Student: An arginine on a helix of the target, the 50S ribosomal protein L29 from Mycobacterium sp., meets both acidic and aromatic side chains of a 94-residue minibinder. These are the chains.

Target: MSNPKVNLTKQENELIDETSEHRLNQLDADALKDLQSRLRRAREKNFSLLRRQGAARVEAEGARGAAEPANQKREDKVDVLAEALARVTARLEAVSDEE

Starting binder: SIIAAAAMAIMLSLIDFFLEVLNKLSDLDDNEDLTEKEFKERLSGYVSDLEFIYNSLQENYSIWRKYSGKTDPKMERAIAAVKRILEEYKKDLQ

How does the binder sit against that arginine?

Tutor: Its third helix surrounds the target's R52 with I85, E88, Y89 and D92, while its first helix runs along the target's L49, Q53, R57, A60 and R64. All structures and binding effects here come from computer prediction, not measurement. Each trial makes replacements in the baseline, the best binder so far.

Student: What happens with D16T and E32G?

Tutor: The result is a poorer predicted binder. The binder's D16 forms a salt bridge with target R64, whereas threonine only grazes target A60. Its loop residue E32 hydrogen-bonds to target T9 and the Q11 backbone, while glycine holds no lasting contact. The pose also changes, and neither replacement can be blamed alone.

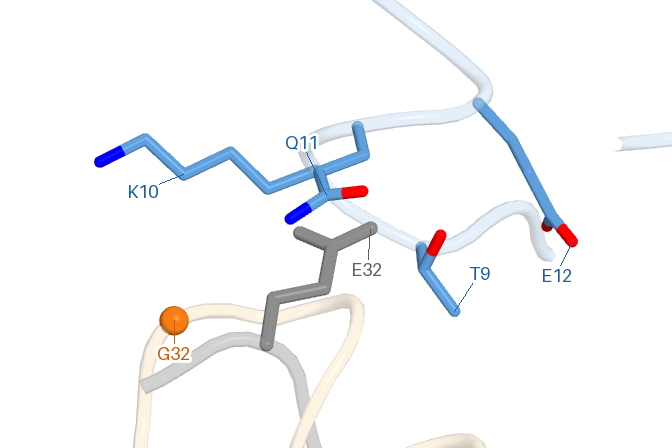
E32G near target T9, K10, Q11 and E12, with the old side chain gray, the new one orange and target residues blue. These views use one predicted model apiece and draw its polar contacts as dashes; the text goes by what most predictions agree on, which may be fewer bonds.

Student: And D30W with A78D?

Tutor: That variant is a far poorer predicted binder, with no reliable docking. Tryptophan cannot make the salt bridges from binder D30 to target R74 and K77. Binder A78 brushes target E59, A60 and A63, so aspartate there might bring like charges together. Either could contribute.

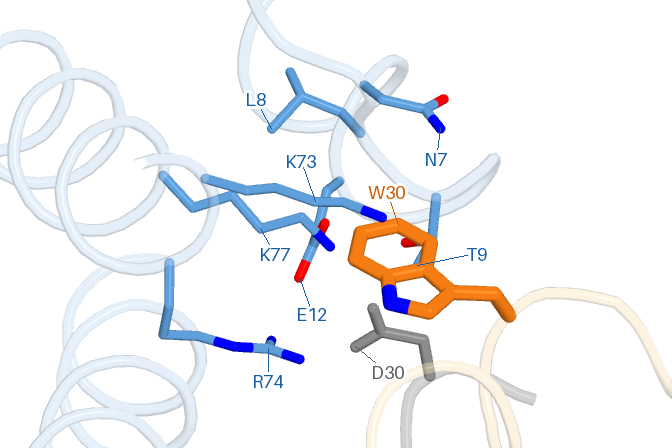
D30W near target T9, E12, R74 and K77, with the variant laid onto the earlier design's pose.

Student: What about D30T and E32Q?

Tutor: Again the design is a much poorer predicted binder, and its placement is uncertain. Both replacements remove a negative charge from the binder. Losing the attraction of D30 to target R74 and K77 is a plausible cause, though E32Q may share the blame.

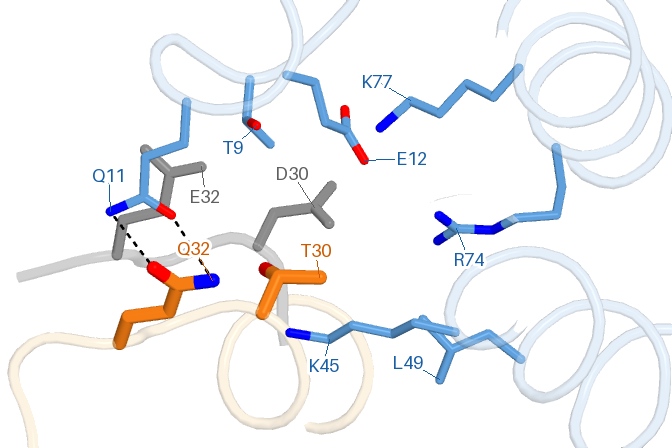
E32Q and D30T near target T9, Q11, E12, R74 and K77.

Student: How do N23D and D29E fare?

Tutor: Together they give a better predicted binder, and both enter the baseline. On the binder's first helix, N23 hydrogen-bonds to target R57, and aspartate turns this into a salt bridge. E29 keeps the backbone hydrogen bond to target K45 and the packing against L49. More acid may suit this arginine-rich surface, but the credit cannot be divided.

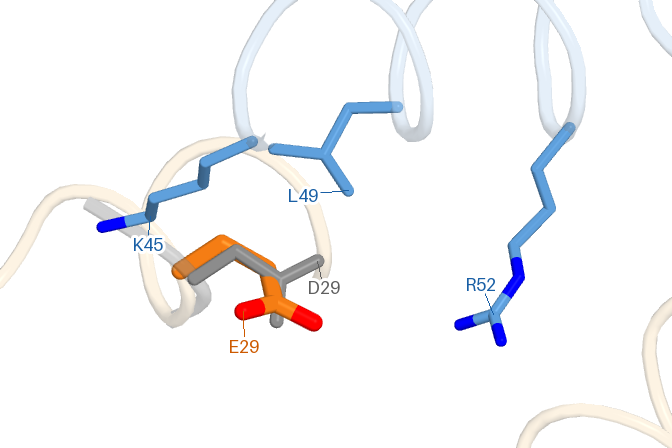
D29E beside target K45, L49 and R52.

Student: What does E32W do?

Tutor: It makes a poorer predicted binder. Tryptophan rests against target Q11 and L15 but gives up the glutamate's hydrogen bonds to T9 and the K10 and Q11 backbone. Binder S26 also switches from target R74 to Q53 and R57. The new packing apparently does not make up for these changes.

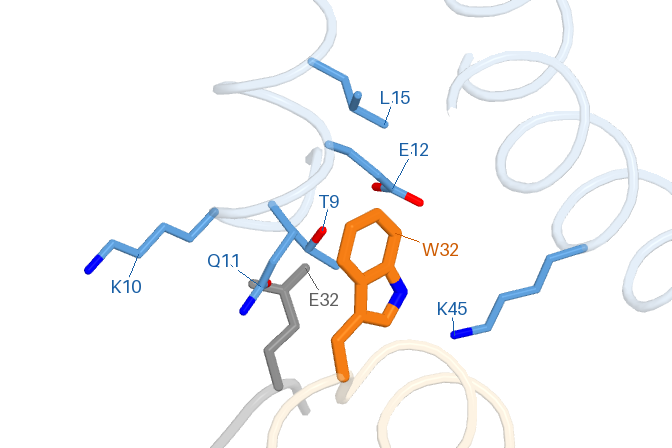
E32W among target T9, K10, Q11 and L15.

Student: And Y89L, on the third helix?

Tutor: This single replacement yields a far poorer predicted binder. The binder's tyrosine lies against target R52 and hydrogen-bonds to Q53. Leucine hardly reaches R52, and binder L22 loses its packing on Q53 too. New salt bridges from binder D27 and D30 do not compensate, which suggests that the ring and its hydroxyl help seat the helices.

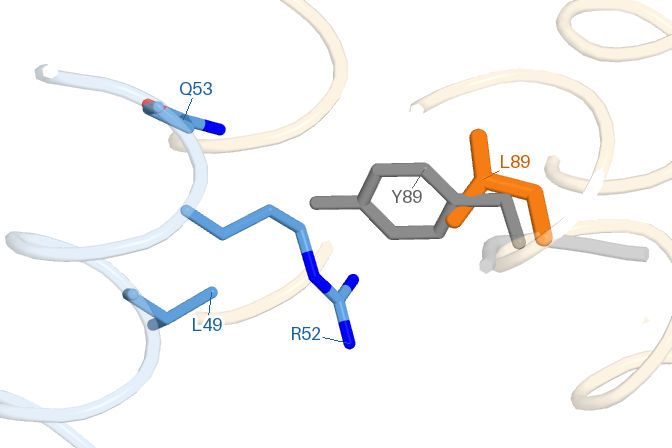
Y89L beside target L49, R52 and Q53.

Student: What comes of D30P with E88T?

Tutor: A poorer predicted binder. The binder loses the salt bridges from D30 to target R74 and K77, and from E88 to target R52. Proline makes no stable contact and may strain the helix, while threonine only skims R52.

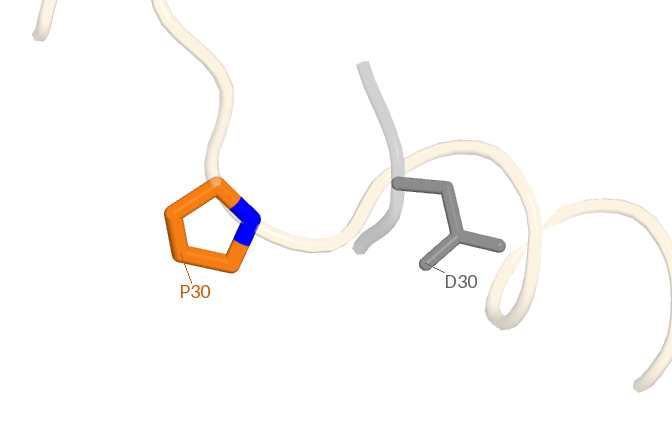
D30P, with the old binder laid onto the new pose and no target residue close enough to draw.

Student: And D30E?

Tutor: This one is a better predicted binder and becomes the baseline. Glutamate keeps the salt bridges to target R74 and K77 and now packs against L49, although it remains near the like charge of target E12. Binder E88 gains a backbone hydrogen bond to target R52. The extra methylene probably improves the fit, even though binder E32 lets go of target T9 and binder L12 of target R64.

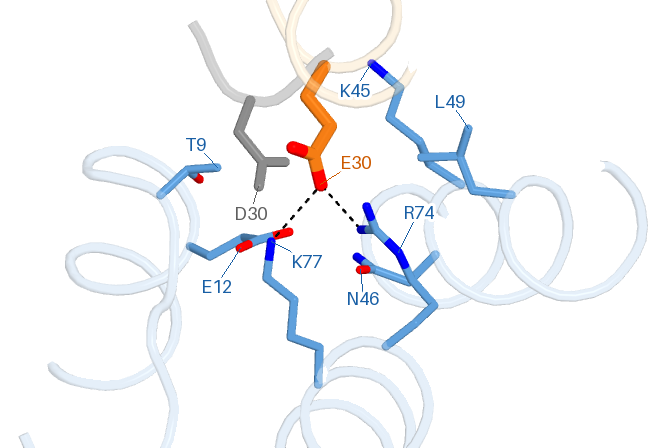
D30E among target E12, L49, R74 and K77.

Student: How about I15V with E29D?

Tutor: The pair gives a poorer predicted binder. Valine still touches target A60 and R64, as isoleucine does. In this baseline, binder E29 reaches target R52 for a salt bridge. The shorter aspartate keeps its contact with target L49 but loses that bridge and the backbone hydrogen bond to K45. Reach may explain the loss, though the smaller valine could matter too.

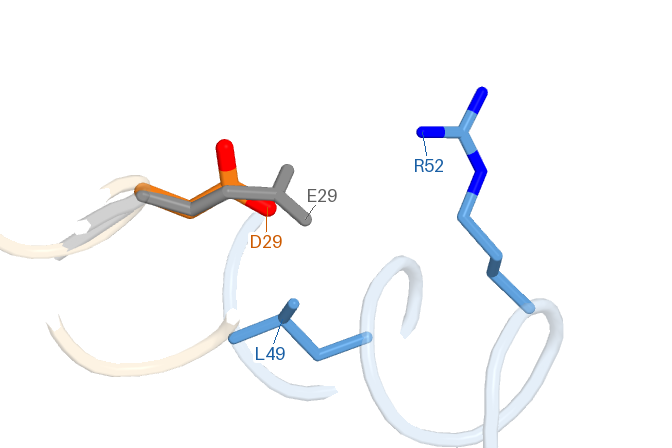
E29D beside target L49 and R52.

Student: What follows from R84Q and E88P?

Tutor: The variant is a poorer predicted binder. Binder R84 only grazes the target, and glutamine has no persistent contact. Proline removes the salt bridge and backbone hydrogen bond from binder E88 to target R52, and may distort the third helix. It is the likelier cause, but is not tested alone.

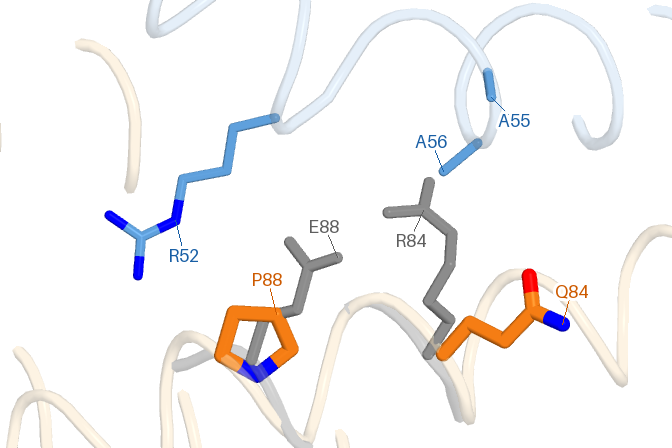
E88P and R84Q near target R52, A55 and A56.

Student: What about W64Y?

Tutor: It is about as good a predicted binder as the baseline, which stays as it is. This position lies on the binder's second helix, and neither ring makes lasting contact with the target.

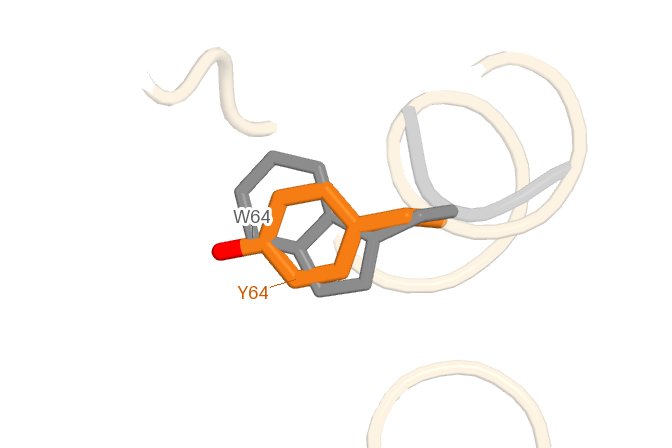
W64Y, with no target residue close enough to draw.

Student: And W64Y together with D16S?

Tutor: That combination is a better predicted binder, and both replacements are carried forward. Since W64Y alone changes little, D16S probably supplies the gain. Serine hydrogen-bonds to target R64, where aspartate had packing and a salt bridge, and binder E30 picks up contact with target T9. The contacts do not explain why this trade helps.

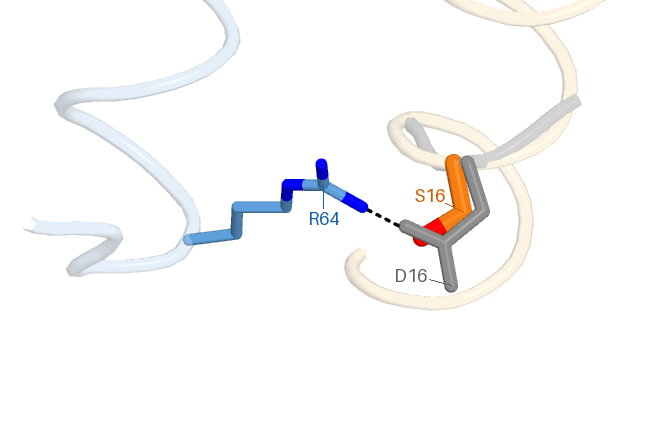
D16S beside target R64.

Student: How do K74F and Y89W turn out?

Tutor: They produce a much poorer predicted binder. Phenylalanine settles against target G62, which the binder's lysine only brushes. Tryptophan still packs against target R52 but lacks the tyrosine's hydrogen bond to Q53. Contacts from binder L19 to target R64 and from binder E88 to target R52 also weaken. This fits a role for the hydroxyl, as Y89L does, although K74F may contribute.

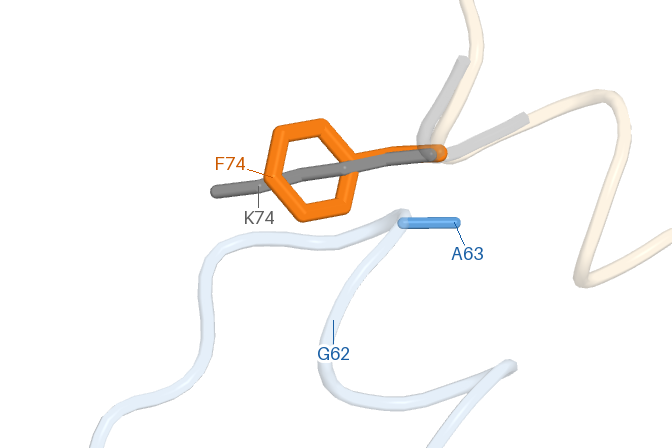
K74F beside target G62 and A63.

Student: What does E30Q do?

Tutor: It leaves a poorer predicted binder. Glutamine still lies against target L49 and hydrogen-bonds to E12 and R74, but the salt bridges to R74 and K77 are gone. With size nearly unchanged, the charge appears to be worth more than relief from target E12's repulsion.

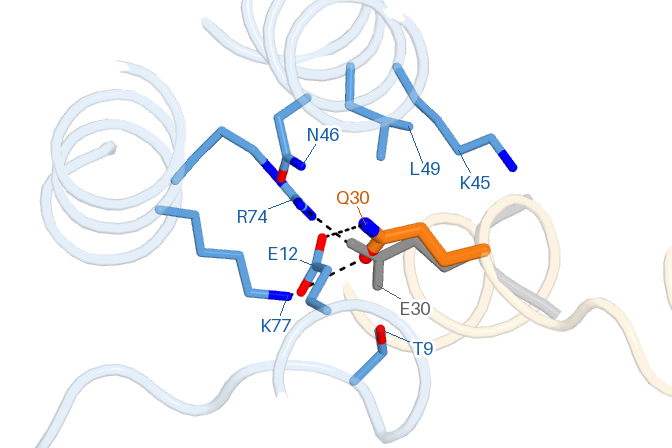
E30Q among target E12, K45, L49, R74 and K77.

Student: And L19Y with E88K?

Tutor: A far poorer predicted binder results, without a dependable pose. Binder L19 fits among target R57, A60 and R64, where tyrosine may be too bulky. Lysine puts a positive charge where binder E88 pairs with target R52. Crowding and repulsion are both possible.

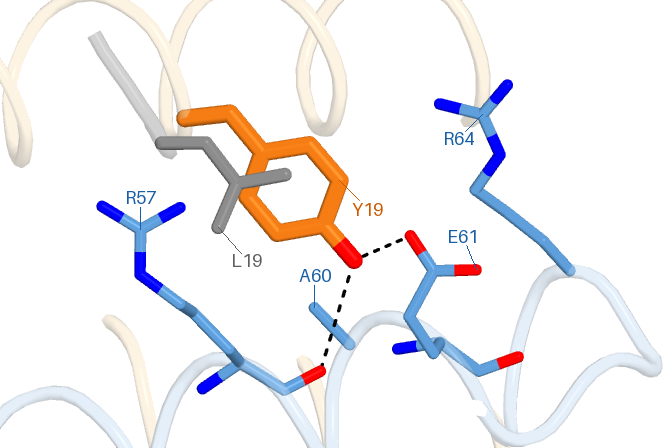
L19Y among target R57, A60, E61 and R64.

Student: What about A78R and D92S?

Tutor: This design is a much poorer predicted binder. Serine drops the salt bridge from binder D92 to target R52. Arginine hydrogen-bonds to the backbone of target E59 and A60, which alanine only skims, yet binder I15, S16 and L19 all lose contact with target R64. The long side chain may push the first helix aside, though the replacements cannot be separated.

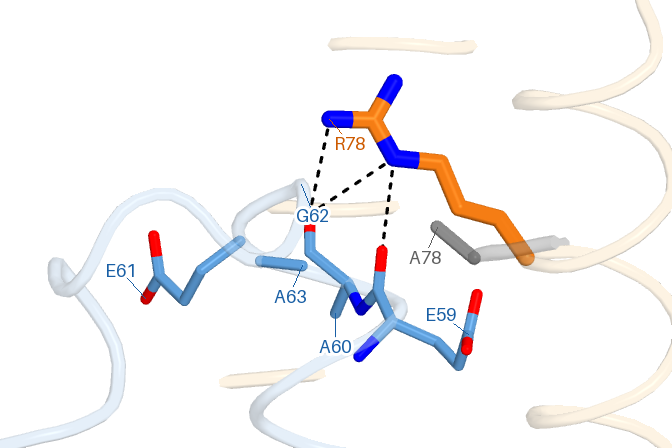
A78R beside target E59, A60, E61, G62 and A63.

Student: And R77K?

Tutor: It is neither a better nor a poorer predicted binder, so the baseline keeps arginine. Lysine still packs against target E59 without forming the salt bridge, and binder K74 gains contact with target G62. That bridge seems dispensable.

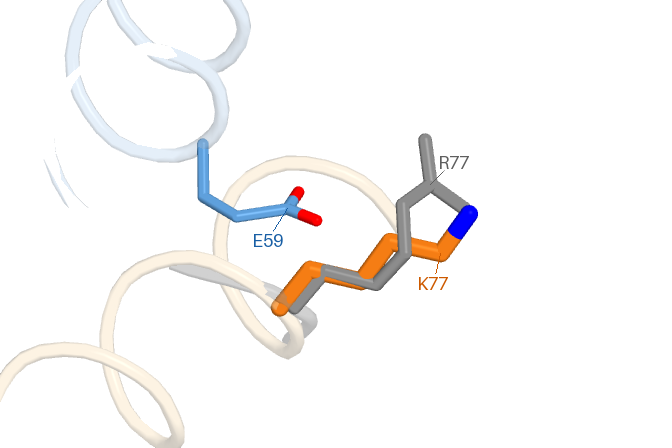
R77K beside target E59.

Student: What happens with E30M and I85W?

Tutor: They make a far poorer predicted binder, with no trustworthy placement. Methionine cannot pair with target R74 and K77 as binder E30 does. Binder I85 sits against target A56, where tryptophan may not fit. Either or both could be responsible.

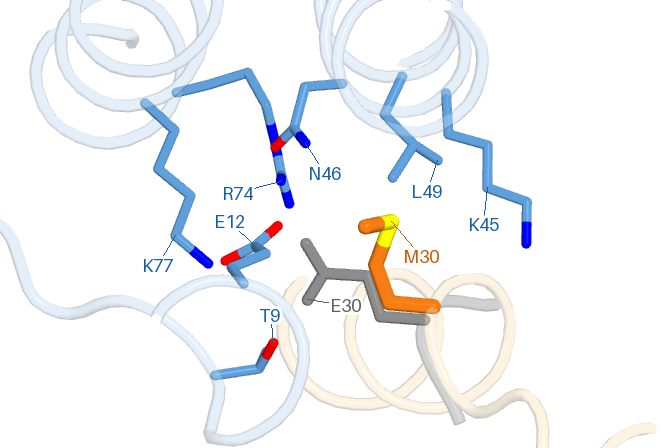
E30M near target E12, L49, R74 and K77.

Student: Which design is best overall?

Tutor: The one carrying D16S, N23D, D29E, D30E and W64Y. It is a far better predicted binder than the start, and its modelled interface is confident.

Final binder: SIIAAAAMAIMLSLISFFLEVLDKLSDLEENEDLTEKEFKERLSGYVSDLEFIYNSLQENYSIYRKYSGKTDPKMERAIAAVKRILEEYKKDLQ

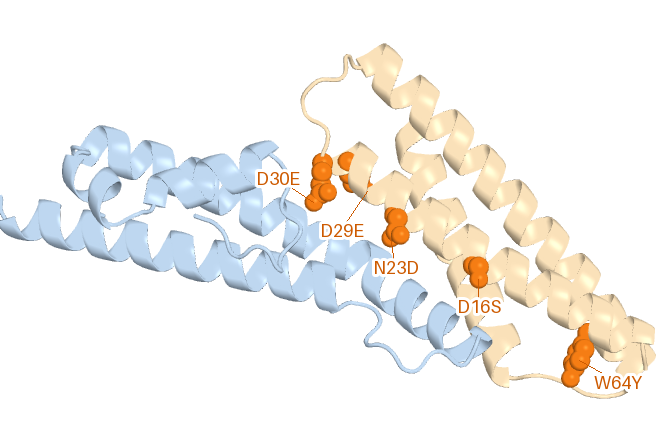
The final complex, with the target pale blue, the binder pale orange and side chains that differ from the start as orange spheres.

Student: So what does this target want from a binder?

Tutor: The predictions favor acids facing its basic residues: binder E29, E88 and D92 around target R52, binder D23 at target R57, and binder E30 at target R74 and K77. Binder position 30 does best with both the charge and the length of glutamate, and position 89 with tyrosine, spanning target R52 and Q53. At target R64, a serine from binder position 16 appears preferable to aspartate. Hydrophobic binder residues I15, F18, L19, L22, A81 and I85 cover the target helix from Q53 to R64.

The predictions argue against removing the acid at binder position 30, replacing Y89, or putting tryptophan at 32. Less certainly, since these changes come in pairs, they discourage losing the acids around target R52, prolines in the contacting helices, and bulky side chains at binder positions 19, 78 and 85.